The site on this target, a nuclear transport factor 2 family protein from Actinomycetes, sets a helical face beside the edge of a strand. A binder must cover nonpolar side chains while satisfying backbone hydrogen-bonding groups and nearby charges that would otherwise be served by water.

Target: MALPLLTGAGADRPVGPLDVDGRPDRTAAGRLERVTRTHRELFERYVHAGAISRDPEAIAALFTDDGEYEAPLVPEGHPLPRRLVGREAIRSGIGAYHREPAYQGTVDAAASGYVLHETADPDVFLVEIDTVLVAPTGQRTTVSLVQVFRVRAGRIAKLRDYFAPPPEVPSPPQPARGA

Starting design, a 64-residue minibinder: MRRSREERRALYEAQLEALERSRREDRGSFIYDEEDDRLTLVPADDAEAYEAAKRRLVELRDRA

This is the structural model for those sequences.
């Protein structure tokens, strides 16, 4: 059953108390549908900027001016930034990731997958991601991670990026560090 | 990203296989249209998105 064209003519108008058919739930359903579409589109743009174009300015532009990026599982002292506040910090911090990526290889998008979860808070969504990386040798590694997005005005206000960097390979035993 | 013709065909074929697998595994797919530089999410439970993505990937493969 297509939406009535009469209500379609007023579809961009605020919903009044009740329409003739008593359909306040359609307005609520329409709002939820727009939220879901907004979250999906934002994640699409984030993945494109980060994995396809690899463009630090495009990534930063997806955040609010005061947006925050966090990588809580990155250890203290690791070369990857654990927290970036503001678009400029995010733009410049992507450079550190490009110089020393947590995982080697190229993303195989076709082998990768996701599940996007809405939450009771319409400003927050989560994505489970299985990223397949292919090394130049052909070796394949699957990295599973979770990203938690807080949205404000169609942009990322905060991203908590729960990826685990690979364990550091132990160095060969070193002489006692008493130099 | 400039790929060879063979590489482009292989990537679109791999994406077609991934679409079929995602339906069985209840997991969304990432579809990349290199001609239009467009990434699209295809939810596992969206038959219309699945068919549209499949149609586009076949078109891209055949033109590669």
């Amino acid at each position: 059953m297509a939406l009535p064209l009469l209500t379609g003519a007023g579809a961009d108008r605020p919903v009044g108390p009740l329409d003739v058919d008593g359909r306040p739930d359609r307005t609520a359903a329409g709002r939820l549908e727009r939220v879901t579409r907004t979250h999906r589109e934002l994640f699409e743009r984030y993945v494109h900027a980060g994995a396809i174009s690899r463009d630090p300015e495009a990534i930063a532009a997806l955040f609010t001016d005061d947006g925050e990026y966090e990588a809580p599982l990155v250890p203290e002292g690791h070369p990857l930034p654990r927290r970036l506040v503001g678009r400029e910090a995010i733009r410049s911090g992507i450079g550190a990731y490009h110089r020393e990526p947590a995982y080697q290889g190229t993303v195989d998008a076709a082998a990768s997958g996701y599940v996007l979860h809405e939450t009771a808070d319409p400003d927050v969504f989560l994505v489970e991601i299985d990223t397949v990386l292919v090394a130049p040798t052909g070796q394949r590694t699957t990295v599973s991670l979770v990203q938690v997005f807080r949205v404000r005005a169609g942009r990322i206000a905060k991203l908590r990026d729960y990826f685990a960097p690979p364990p550091e390979v132990p160095s060969p035993p070193q002489p006692a560090r008493g130099a | 990203m400039r790929r060879s013709r063979e590489e482009r065909r292989a990537l679109y074929e791999a994406q077609l296989e991934a679409l079929e697998r995602s339906r069985r595994e209840d997991r969304g797919s990432f579809i990349y249209d290199e001609e239009d530089d467009r990434l699209t999410l295809v939810p596992a439970d969206d038959a219309e998105a699945y068919e549209a993505a499949k149609r586009r990937l076949v078109e891209l493969r055949d033109r590669a």

All structures here are computed, and every change in binding is a prediction rather than a measurement.

The binder starts with Phe30 and Leu41, on its first and second strands, against target Phe43 and Tyr114. Its Gly28 pairs backbone to backbone with Tyr114, and its Arg27 forms a salt bridge with target Asp130. This is the first working design.

## Design 1: positions 30 and 41

Mutating phenylalanine 30 to leucine and leucine 41 to valine is predicted to impair binding severely. Phe30 had covered target Phe43, Val47 and Ser112 through Tyr114, while Leu41 lay against Arg40, Phe43, Glu44 and Tyr114. With both shortened, no reliable binding arrangement emerges. Lost packing is a plausible cause, but neither mutation can be singled out.

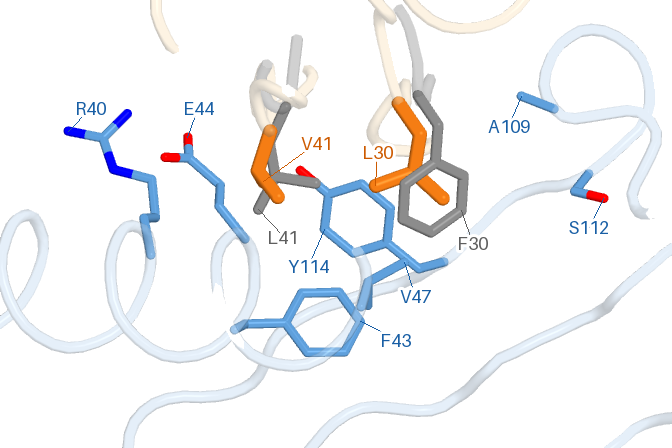
Phenylalanine 30 to leucine and leucine 41 to valine near target Phe43, Val47 and Tyr114, with old side chains gray, new ones orange and target residues blue. In every panel, a dashed line is a polar contact in that particular model; the text follows the consensus of the predictions, so the two can differ.

## Design 2: position 29

Serine 29 to aspartate gives a poorer predicted binder. This first-strand serine grazes target Tyr114, and aspartate grazes Ser112 as well. The contacts explain little, though an unpartnered charge may be costly here.

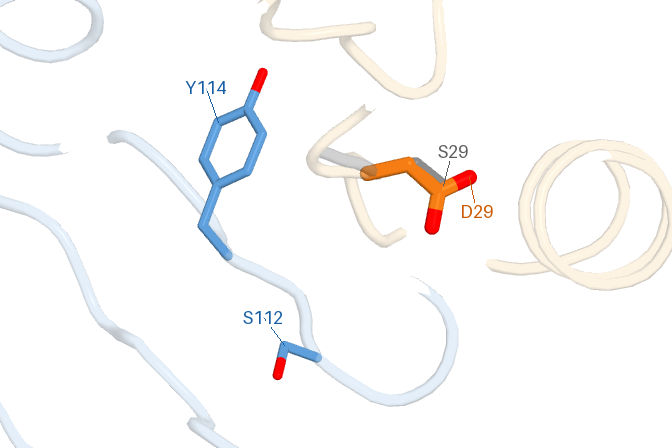
Serine 29 to aspartate beside target Ser112 and Tyr114.

## Design 3: positions 37 and 39

Aspartate 37 to glycine with leucine 39 to proline is strongly disfavored by the calculation. On the second strand, Asp37 had hydrogen-bonded to target His48, and Leu39 had rested on Val47 and His48. The mutant cannot be placed with confidence. Glycine adds flexibility and proline lacks a backbone NH, so either could unsettle the strand.

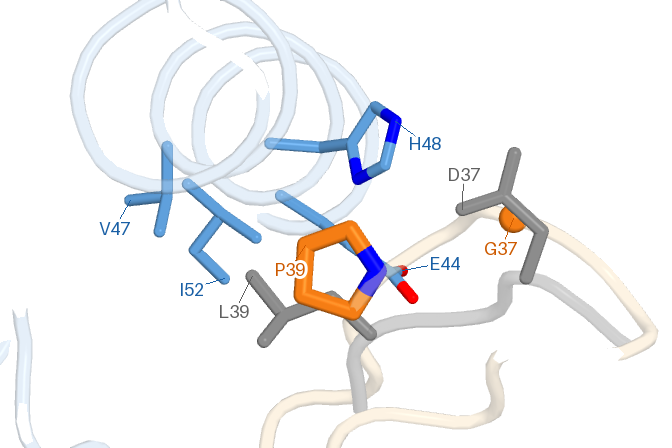
Aspartate 37 to glycine and leucine 39 to proline near target Val47 and His48.

## Design 4: position 39

With leucine 39 changed to phenylalanine, the design is much less likely to bind, by the model. The ring keeps target Val47 and His48 and reaches Ile52, but the binder shifts. Its Asp37 loses the hydrogen bonds to His48, and its Leu41 leaves target Arg40. The ring appears too bulky for the original fit.

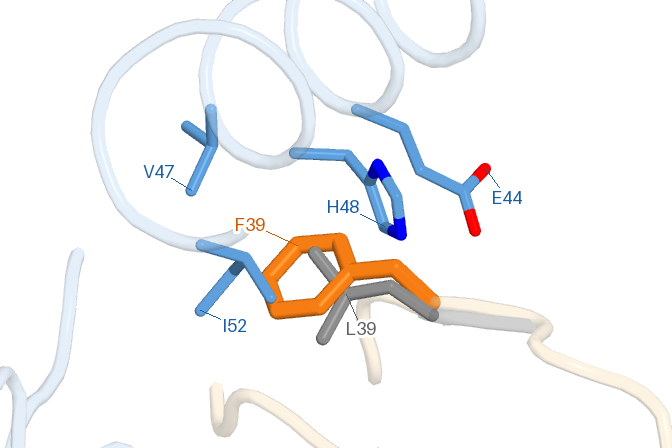
Leucine 39 to phenylalanine near target Val47, His48 and Ile52, with the old binder laid onto the new pose.

## Design 5: position 41

Leucine 41 to methionine is predicted to impair binding. Methionine retains leucine's contacts, including the backbone hydrogen bond to target Glu44, and extends to Leu116. The extra reach brings no benefit, perhaps because a flexible chain costs more to immobilize.

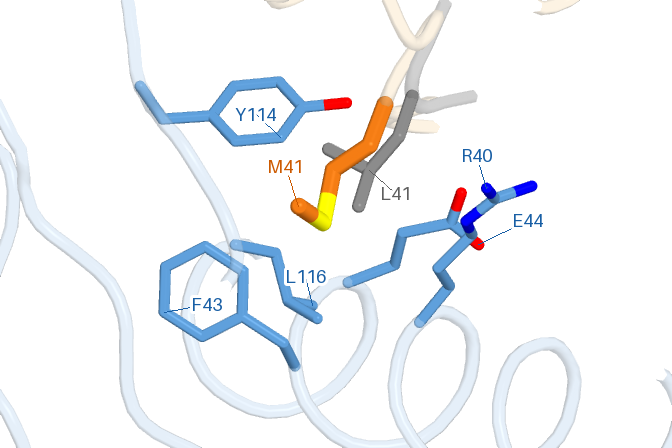
Leucine 41 to methionine among target Arg40, Phe43, Glu44, Tyr114 and Leu116.

## Design 6: position 41

Leucine 41 to histidine makes a far poorer predicted binder. Where leucine nestled against target Phe43 and Tyr114, histidine yields no dependable model of the complex. A flat, polar ring probably fits these surroundings badly.

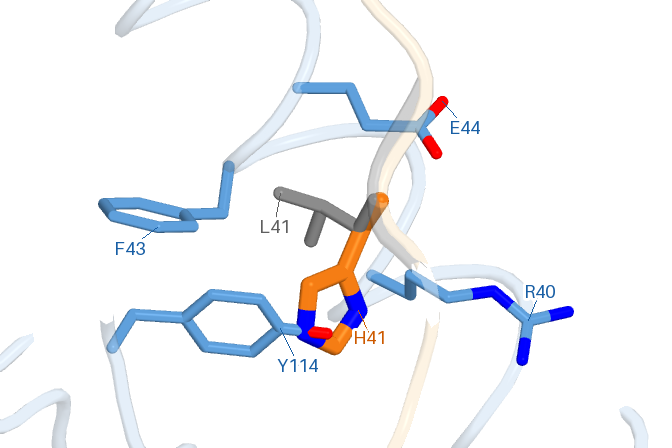
Leucine 41 to histidine, laid onto the earlier pose, near target Phe43 and Tyr114.

## Design 7: position 44

Alanine 44 to proline is favored by the calculation and enters the working design. Neither residue makes lasting contact with the target, so contacts do not explain the gain. Proline may stiffen the binder loop that follows the second strand.

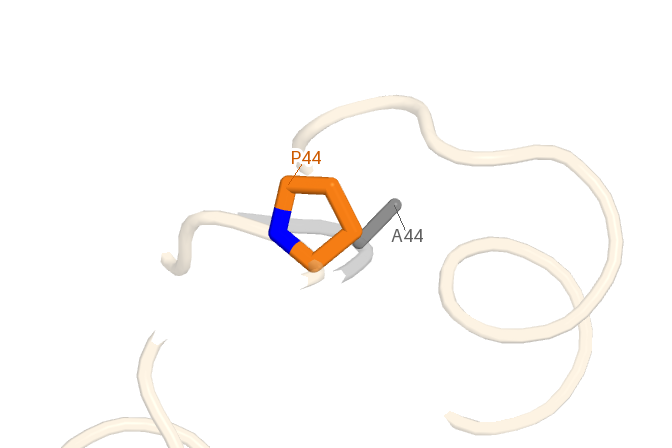
Alanine 44 to proline, with no target residue close enough to draw.

## Design 8: positions 22 and 43

Serine 22 to asparagine with proline 43 to aspartate is predicted to improve binding, and both are kept. In the binder's first helix, Asn22 hydrogen-bonds to the backbone of target Ser112, where serine had no steady partner. In the loop, Pro43 had simply leaned on target Arg40. Asp43 forms a salt bridge with it and hydrogen-bonds to Tyr114 through backbone and side chain.

Elsewhere, binder Val42 gains a backbone hydrogen bond to Tyr114 and Phe30 reaches target Ala109, while Gln15 replaces Ala18 and Arg21 in contacting target Ala110. The new polar pairings plausibly drive the gain, but credit cannot be divided between the mutations.

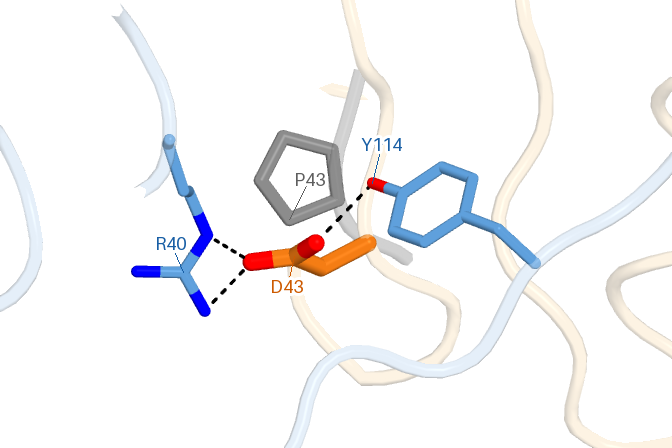
Proline 43 to aspartate beside target Arg40 and Tyr114.

## Design 9: positions 18 and 32

Alanine 18 to glycine and tyrosine 32 to leucine give a better predicted binder, which becomes the working design. Helix position 18 only brushes target Ala110 before and after. On the first strand, leucine takes over tyrosine's contact with target Ile52, and Phe30 loses target Ala109. Nothing in these contacts clearly accounts for the improvement.

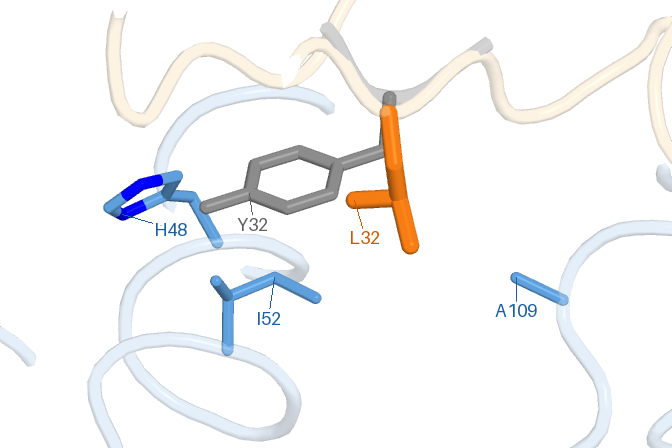
Tyrosine 32 to leucine near target His48, Ile52 and Ala109.

## Design 10: positions 27 and 39

After arginine 27 to tyrosine and leucine 39 to glutamine, binding is less likely, by the model. In its loop, Tyr27 spreads over target Gly113 through Val115 but replaces the salt bridge to Asp130 with a hydrogen bond. Gln39 trades packing on target Val47 and His48 for a hydrogen bond to the His48 backbone. Either exchange could be responsible.

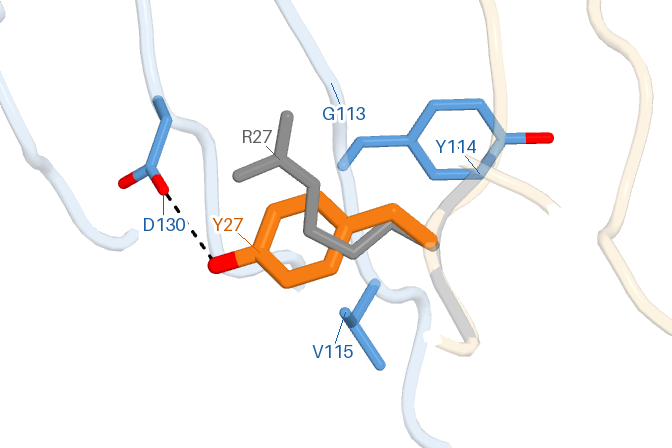
Arginine 27 to tyrosine near target Tyr114, Val115 and Asp130, with the old binder laid onto the new pose.

## Design 11: positions 40 and 41

The calculation strongly disfavors threonine 40 to arginine with leucine 41 to phenylalanine. Binder Arg40 loses threonine's faint contact with target Glu44. Phe41 reaches target Val47 but gives up the target's Arg40 and the backbone hydrogen bond to Glu44. Binder Phe30 moves from Val47 toward Ile129, and Leu39 loses Val47 and His48. The ring may crowd its neighbors, though the arginine could contribute.

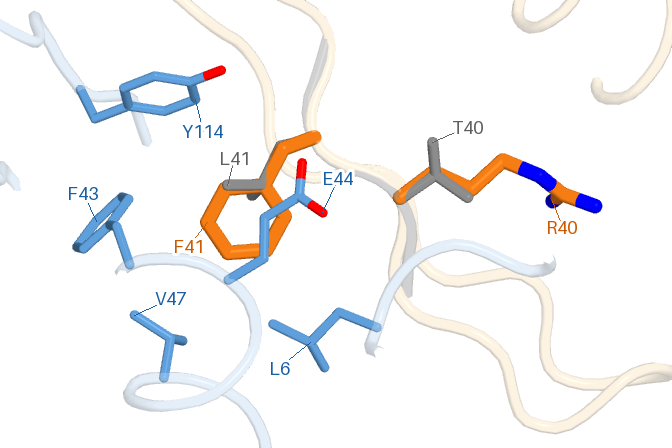
Threonine 40 to arginine and leucine 41 to phenylalanine near target Phe43, Glu44 and Val47, with the old binder laid onto the new pose.

## Design 12: positions 22 and 41

Asparagine 22 to glutamate with leucine 41 to tyrosine is predicted to impair binding greatly. Glu22 rests on target Ala110 and Ala111 without the hydrogen bond to Ser112, and Tyr41 abandons target Arg40 and Phe43. The binder shifts, gaining a salt bridge from its Arg21 to target Asp108 but losing both the Arg27 salt bridge and the Gly28 backbone pairing. Crowding at position 41 is again plausible, although not isolated.

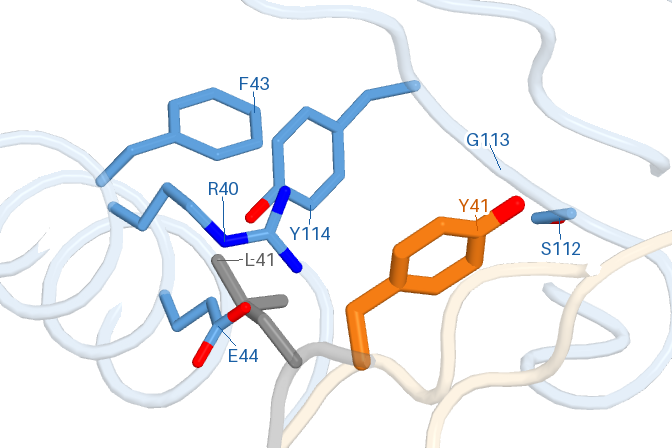
Leucine 41 to tyrosine near target Phe43, Glu44, Gly113 and Tyr114.

## Design 13: position 30

Phenylalanine 30 to leucine alone leaves predicted binding about the same and is not adopted. Leucine keeps target Ser112 and Gly113 but loses Phe43, Val47 and Tyr114. This tolerance suggests that Val41, or the combination, caused the loss in design 1, although the working design has since changed.

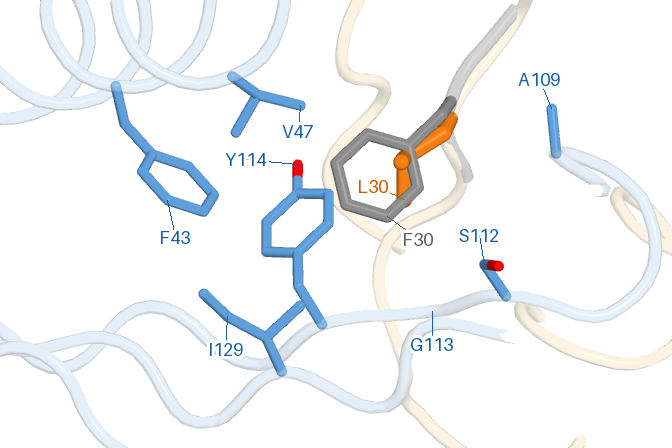
Phenylalanine 30 to leucine near target Phe43, Val47, Ser112, Gly113 and Tyr114.

## Design 14: position 42

Valine 42 to tyrosine is disfavored by the calculation. Both side chains merely skim target Tyr114 from the second strand, but neighboring binder Asp43 loses its backbone hydrogen bond to that residue. The larger side chain may disturb the local backbone.

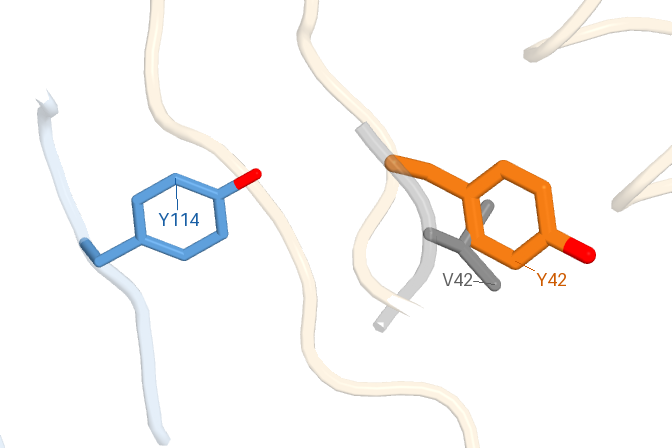
Valine 42 to tyrosine beside target Tyr114.

## Design 15: positions 22 and 43

Reverting asparagine 22 to serine and aspartate 43 to proline gives a poorer predicted binder. These positions lose their hydrogen bonds to target Ser112 and Tyr114 and the salt bridge to Arg40. Binder Asp46 now pairs with Arg40 and Leu39 reaches target Ile52, apparently without compensating. This supports design 8 without separating its mutations.

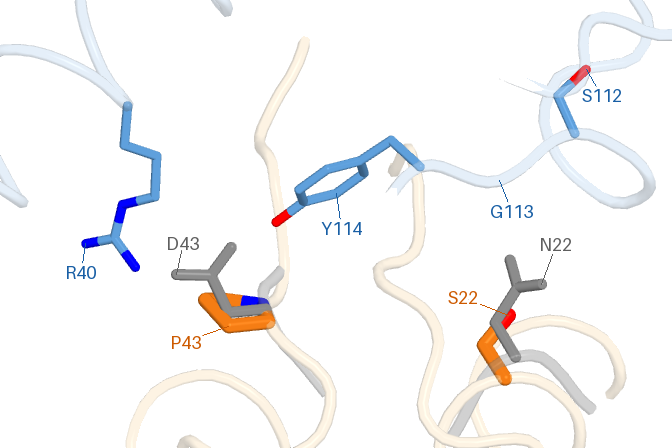
Asparagine 22 to serine and aspartate 43 to proline near target Arg40, Ser112 and Tyr114.

## Design 16: positions 21 and 39

Arginine 21 to isoleucine with leucine 39 to valine makes little difference to predicted binding, and the working design stands. Helix position 21 loses a marginal contact with target Ala111, while Val39 keeps His48 but not Val47. A smaller aliphatic residue seems acceptable here.

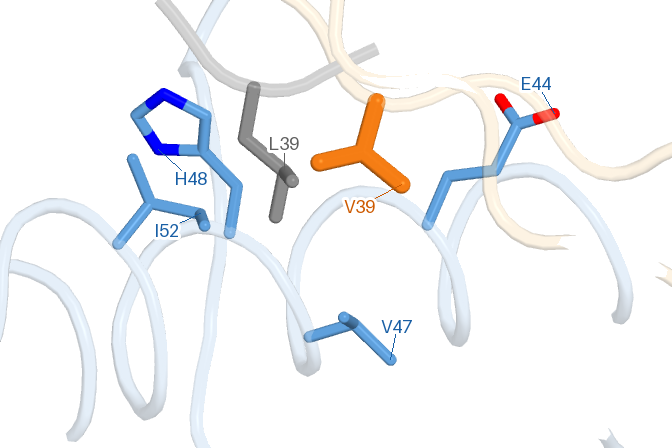
Leucine 39 to valine near target Val47 and His48.

## What the predictions favor

Design 9 is the best overall, a far better predicted binder than the start, with a confidently modelled interface. It carries Gly18, Asn22, Leu32, Asp43 and Pro44.

Final design: MRRSREERRALYEAQLEGLERNRREDRGSFILDEEDDRLTLVDPDDAEAYEAAKRRLVELRDRA

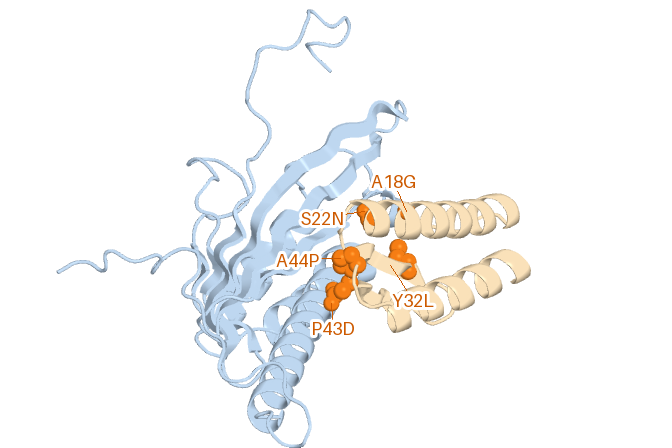
The final complex, with the target pale blue, the binder pale orange and side chains that differ from the start as orange spheres.

The predictions favor nonpolar side chains of the right size along the target's helical face. Binder position 41, against target Phe43 and Tyr114, looks most demanding: every design replacing its leucine fares worse. Position 39 suits leucine or valine against target His48, position 30 accepts phenylalanine or leucine, and leucine at 32 covers target Ile52.

Around this core, the favored design places polar groups by specific target partners: Arg27 with Asp130, Asp43 with Arg40 and Tyr114, Asp37 with His48, and Asn22 with the Ser112 backbone. Gly28 pairs with the target strand, and proline is favored at binder position 44.

The calculations argue against aromatic rings at binder positions 39, 41 and 42, aspartate at 29, and the glycine and proline pair at 37 and 39. Added contacts bring no predicted gain in the designs where they displace established hydrogen bonds and salt bridges.